Tuning a minibinder against a Nostocales response regulatory domain

The target is a response regulatory domain-containing protein from Nostocales.

Target sequence: MKYKNLEKAKAIIADNEGNNQLCLTFALEQEGWEVSQVQEGQETIEKVLEWRPDLLILDYHMLELTKVDISQLLPLHGIKPAVLLISSDSDLEKIASCFAIAYYLYKPFDIAEFLKTINSAYENYLNWRRYSQAVCQ

Starting binder: MSEEERREMEKLAKYLRFLLEVLRMVLERGKEGDPKYRRLIIILAEQIILVLAEMRRRRRRSRGGSSSSRRRRRRRRRRR

A model of the two together, with the target as the first chain:
Amino acid sequence: MKYKNLEKAKAIIADNEGNNQLCLTFALEQEGWEVSQVQEGQETIEKVLEWRPDLLILDYHMLELTKVDISQLLPLHGIKPAVLLISSDSDLEKIASCFAIAYYLYKPFDIAEFLKTINSAYENYLNWRRYSQAVCQ
Amino acid sequence: MSEEERREMEKLAKYLRFLLEVLRMVLERGKEGDPKYRRLIIILAEQIILVLAEMRRRRRRSRGGSSSSRRRRRRRRRRR
């Protein structure tokens, strides 16, 4: 049985398609997430560093525009969110592998697929946090 | 219907299901009177209409494989 703490978990959706952002934002908010939307690559990096989300949903075109290897950058700032990569690009699996991103979805996807994958990514993130706390004690 | 055409129709159908699911969620769970959710409903309705029109257009092209006189658009030669 999964348990969420009383504070809302924070998600960033980085996608330059506004209609898609609105739909996914609504779906996540119904699941109890606090959501922030970003439509530009540089803004994405700045918002992640400032807001320090638990989940980052990242469109591949946005990832390309950052010109930054987020898998290397974020740990240097002590940030390790759950990451979900999304794209309509047929090479998405290879792209995810290159960035060491374990969770990805091809557009278009169902809301059920989206939420199921988010839950898996967040579970993995929570397990990592619990492990990190135990080791540090 | 070619494999590629079948794949594209499947993508459109899947996107339509996504839009309909979100619309259902908004209608069931959205807060009454919130302008954000009213705007989302309008956007969803528009996108659903566009997807349905594209699916119909692709169906007509697939079924019109026999020779036919397609209307030729008259090109404007010059602005007036």

All structures here are models, and each swap's effect on binding is calculated, not measured.

1. The first trial combines F18M, G30Q and K36Y, and predicted affinity falls. The binder's Phe18 sits in helix 1 against the target's Cys23, Leu24, Phe109, Asp110 and Ile111, whereas Met no longer reaches Leu24 or Phe109. In the binder's loop, Tyr36 turns a salt bridge with target Glu29 into a hydrogen bond, and position 30 makes no lasting contact. Either lost interaction could matter, so the starting design stays the baseline.

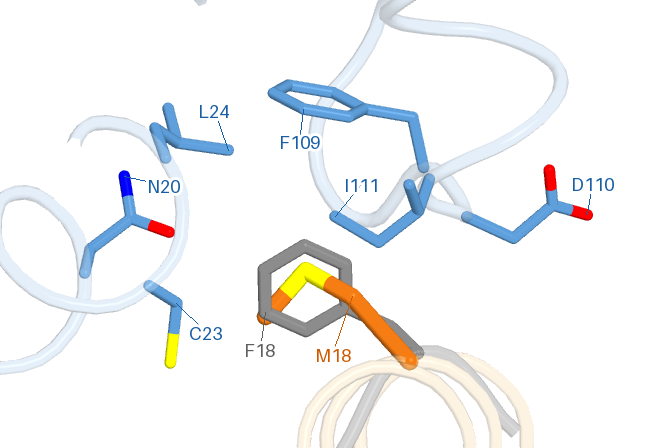
F18M beside target Cys23, Leu24, Phe109 and Ile111, with the old side chain in gray, the new one in orange and target residues in blue. These views use one predicted model apiece and draw its polar contacts as dashes; the text counts only contacts that most of the models share.

2. E21N is predicted to boost binding greatly. Glu21 in helix 1 rests on target Ile111, which Asn only grazes. Meanwhile, the binder's loop engages: Lys31 meets target Phe26, and Tyr37 hydrogen-bonds to target Glu29 and Gln30. Removing a negative charge near the target's Asp110 may let the binder settle better. E21N joins the baseline.

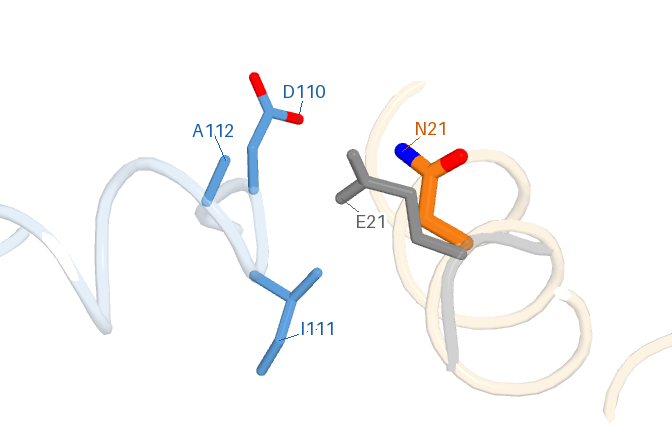
E21N with target Asp110, Ile111 and Ala112.

3. With V22L, predicted affinity drops sharply. Val22 in helix 1 fits against target Cys23 and Ile111, while Leu keeps Cys23 but exchanges Ile111 for Phe26. The binder also loses its Lys31 contact with Phe26 and its Tyr37 bond to Glu29, suggesting that the longer side chain nudges the loop out of place. Val stays.

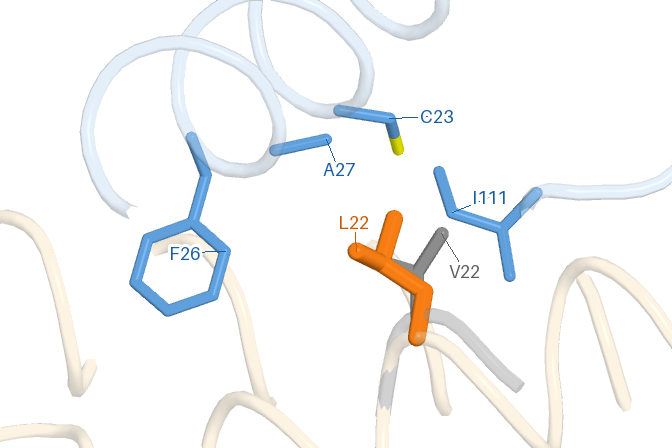
V22L among target Cys23, Phe26, Ala27 and Ile111.

4. Together, I43M, G64S and R80N outperform the baseline in silico. Met43 in helix 2 covers target Asn19 and Leu22, just as Ile does, and positions 64 and 80 have no stable target contact before or after. Flexible Met might fit more comfortably, and Ser generally suits a helix better than Gly, but the contacts neither explain the gain nor single out a swap. All three carry forward.

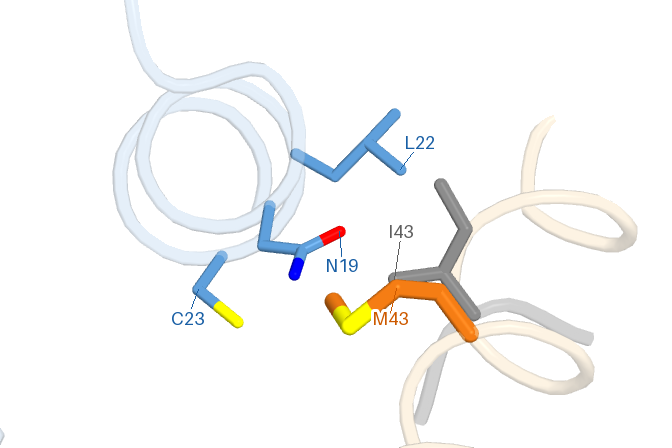
I43M next to target Asn19, Leu22 and Cys23.

5. V26Y is predicted to bind far more weakly and is dropped. The binder's Val26, in helix 1, leans on the target's Phe26. With Tyr, the model finds no reliable way to place the binder, so there are no new contacts to read. Probably the ring is too large for the space.

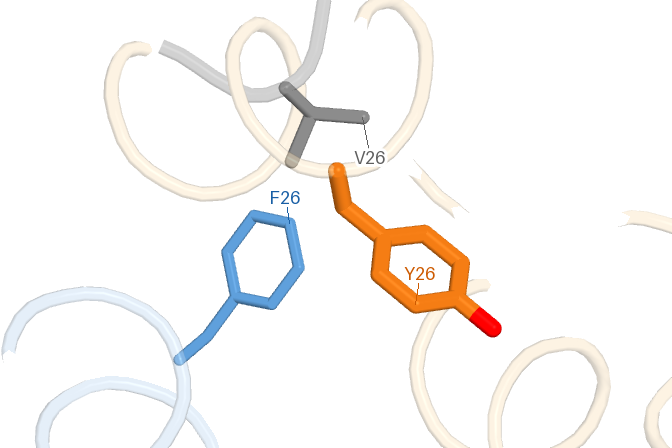
V26Y and target Phe26.

6. V22L, now on the updated baseline, again underperforms badly in silico. This time Leu keeps both of Val's partners, target Cys23 and Ile111, and adds Phe26. Yet the same Lys31 and Tyr37 interactions disappear from the binder's loop, and its Met25 leaves target Ala27. Extra contact at one position apparently comes at its neighbors' expense, and Val is retained.

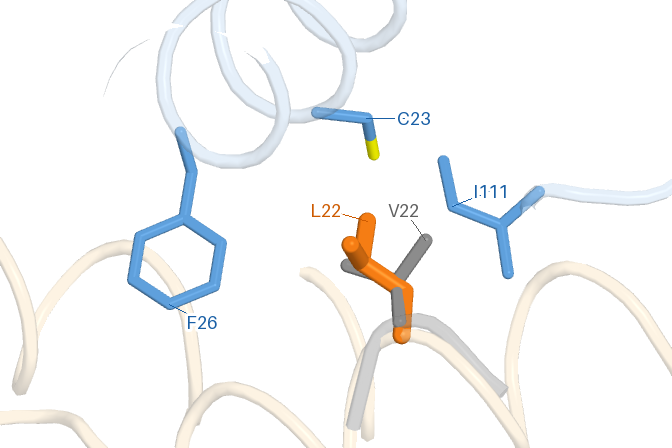
V22L with target Cys23, Phe26 and Ile111.

7. Predicted affinity falls steeply with M25I. Met25 in helix 1 spans target Phe26, Ala27 and Ile111, but Ile reaches only Phe26. The binder's Lys14, Lys31 and Tyr37 lose interactions too. A shorter, branched side chain seems unable to bridge the two target helices, so Met remains.

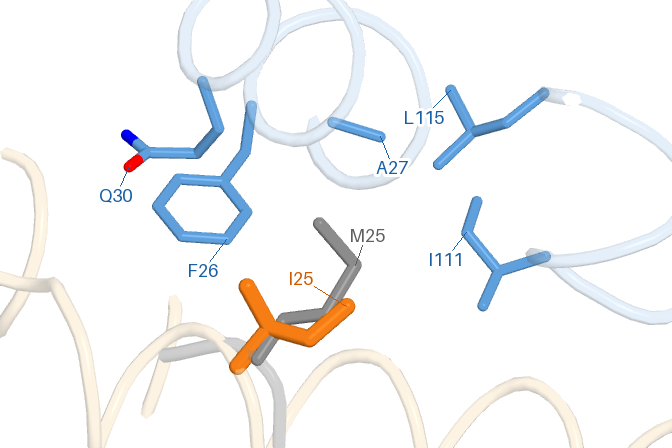
M25I facing target Phe26, Ala27, Gln30 and Ile111.

8. Combining V22L, V26Y and R79M is predicted to diminish binding severely. No dependable bound arrangement emerges to replace the valines' contacts with target Cys23, Ile111 and Phe26. Each valine swap is costly alone, which likely accounts for the result without involving Arg79, a helix 2 residue with no regular target partner. The baseline holds.

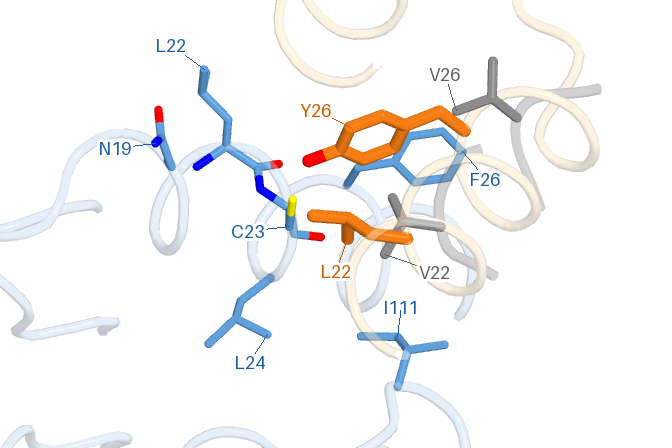
V22L and V26Y near target Cys23, Phe26 and Ile111, with the variant laid onto the earlier design's pose.

9. The variant carrying Y15R, K31Q and L40Q is expected to bind much more weakly, and its placement on the target is uncertain. In the baseline, Tyr15 only brushes target Asn19 and Pro108, Lys31 lies on Phe26, and Leu40 in helix 2 covers Leu22, Cys23 and Phe26. Polar Gln on that greasy patch is the natural suspect, although this trial cannot separate the swaps. None is kept.

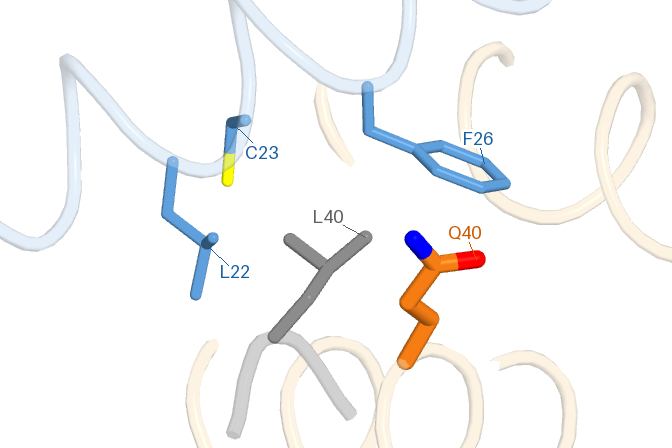
L40Q against target Leu22, Cys23 and Phe26.

10. E10R, K31M and R38A together lower predicted affinity. Met31 preserves the loop's contact with target Phe26 and adds Gln30, while positions 10 and 38 stay out of steady contact. However, the binder's Arg29 trades its salt bridge with target Glu31 for a hydrogen bond to Gln30, and its Lys14 releases the backbone of target Pro108. Those shifts may contribute, but the cause is unclear. The baseline is unchanged.

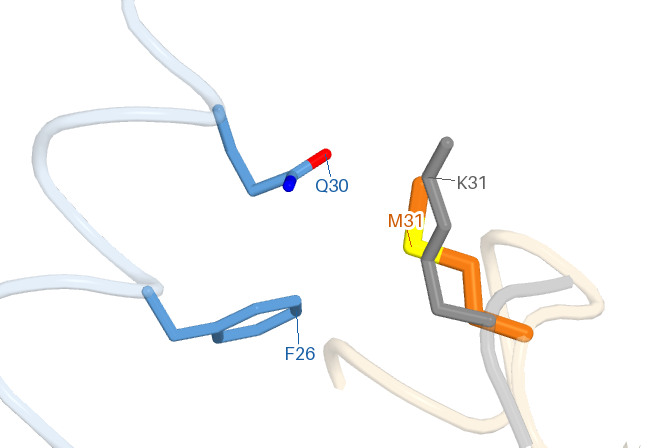
K31M alongside target Phe26 and Gln30.

11. K11E leaves predicted binding about level. Lys11 in helix 1 rests on target Pro108, which Glu hardly reaches. The binder's Lys14 also gives up its hydrogen bond to Pro108, its contact with Phe109 and its salt bridge with Glu113. This edge of the interface therefore seems forgiving, and the loss of the Lys14 bond alone is a poor explanation for earlier declines. With nothing gained, Lys11 stays.

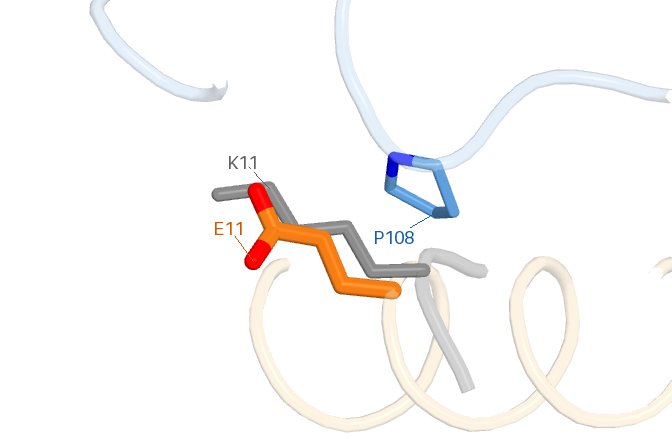
K11E near target Pro108.

12. R79M alone makes no appreciable difference in silico and is not adopted. Neither Arg nor Met holds a contact with the target from this end of the binder. That supports attributing the decline in trial 8 to the valine swaps.

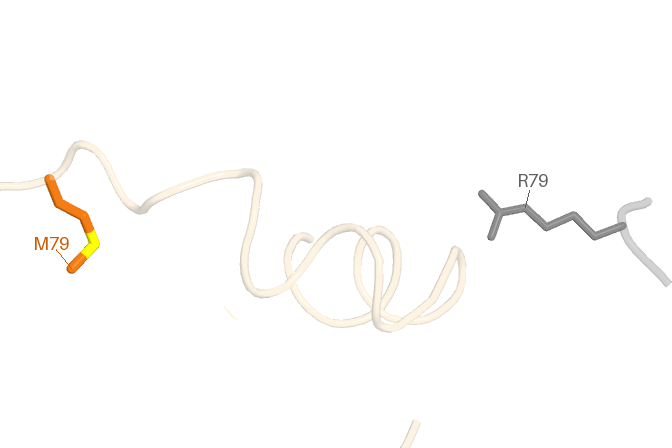
R79M, with the old binder laid onto the new pose and no target residue close enough to draw.

13. Y15V, N21W and R29T, all in helix 1, jointly underperform by a wide margin in silico. Val15 sits on target Pro108, and Trp21 presses on Ala27 and Ile111. Thr29 touches Phe26 but cannot make Arg's salt bridge to Glu31. The binder's Val22 also slips from target Cys23 to Phe26. Bulky Trp may displace the helix, or the missing charge pair may matter. All three swaps are discarded.

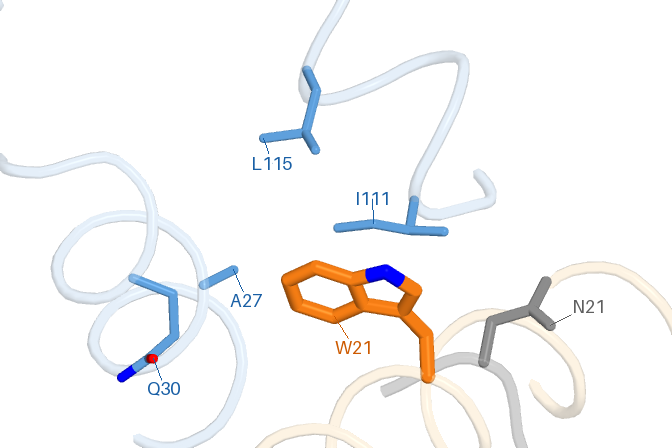
N21W among target Ala27, Gln30, Ile111 and Leu115.

14. Predicted affinity plunges with K11L, M43L and L44F, and the model cannot settle on a complex. In the baseline, Lys11 contacts target Pro108, Met43 covers Asn19 and Leu22, and Leu44 skims Cys23. Since position 11 tolerates Glu, crowding by the helix 2 swaps is a reasonable but untested guess. The baseline stands.

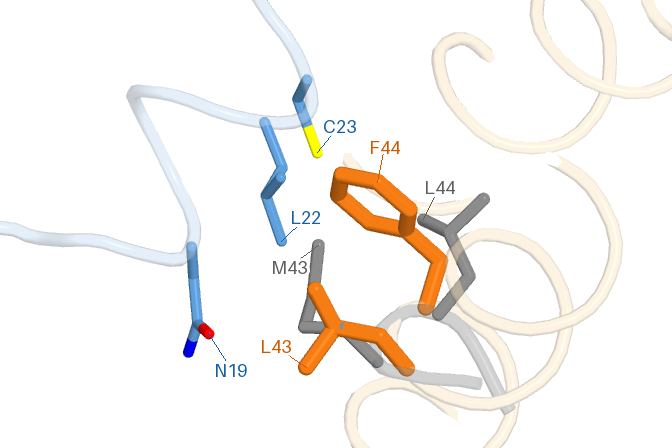
M43L and L44F near target Asn19, Leu22 and Cys23, with the variant laid onto the earlier design's pose.

15. The set K31H, M43R and L44V is predicted to diminish binding. His31 stays on target Phe26 and adds a hydrogen bond to Gln30. Arg43 keeps Leu22 but loses Asn19, and Val44, like Leu, only skims Cys23. The binder's Lys36 and Tyr37 both let go of target Glu29, which may outweigh the new bond. These swaps are left behind.

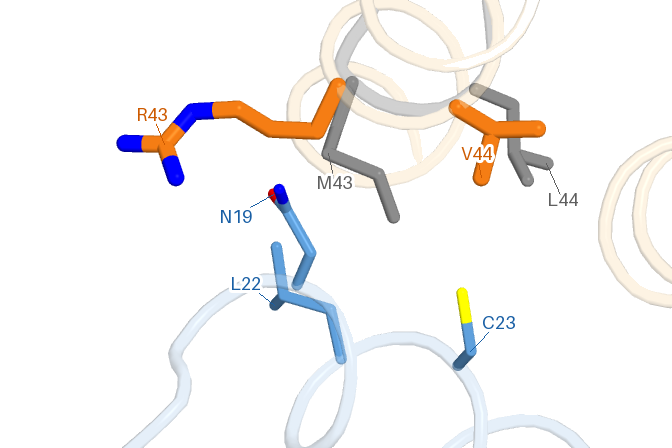
M43R and L44V beside target Asn19, Leu22 and Cys23.

16. With F18M, K31P and Y37F, the binder is predicted to bind far more weakly. Met18 touches target Asp110 but again misses Leu24 and Phe109. Pro31 leaves target Phe26, and Phe37 stays on that ring but lacks the hydroxyl that bonds to Glu29 and Gln30. Both the helix 1 packing and the loop contacts thin out, so the cost may be shared. The swaps are not kept.

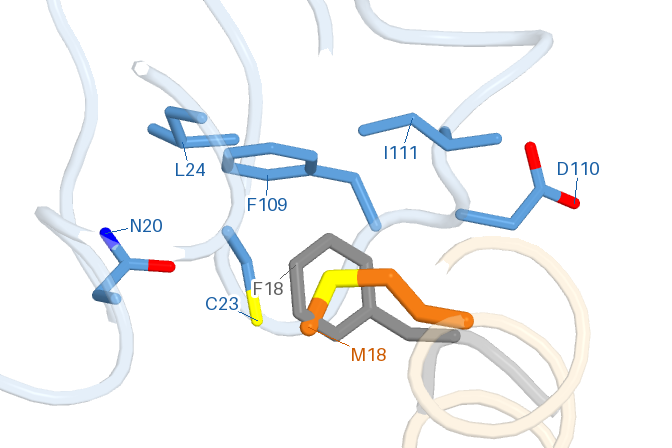
F18M with target Cys23, Leu24, Phe109, Asp110 and Ile111.

The best design overall is the one from trial 4, carrying E21N, I43M, G64S and R80N. It has a confidently modelled interface and is predicted to bind much more tightly than the start.

Final binder: MSEEERREMEKLAKYLRFLLNVLRMVLERGKEGDPKYRRLIIMLAEQIILVLAEMRRRRRRSRSGSSSSRRRRRRRRRRN

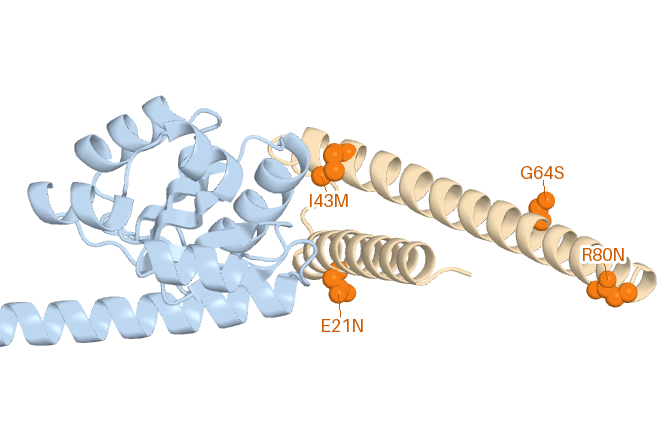
The whole final complex, with the target in pale blue, the binder in pale orange and the side chains that differ from the start as orange spheres.

For this target, the predictions favor closely sized hydrophobic side chains over its Leu22, Cys23, Phe26 and Ile111. The clearest evidence, from single swaps, supports small Val at binder positions 22 and 26, long, unbranched Met at 25, and neutral Asn over Glu at 21. Avoid Leu at 22, Ile at 25 and Tyr at 26.

Grouped swaps point more tentatively to an aromatic ring at binder position 18, nonpolar Leu at 40 and Met at 43. Around that core, the predictions favor keeping the binder's Lys31 on target Phe26, Tyr37 bonded to Glu29 and Gln30, and Lys36 and Arg29 paired with Glu29 and Glu31, respectively. Binder positions 11 and 79 look tolerant, while adding bulk to the core or giving up those loop contacts tends to go with weaker predicted binding.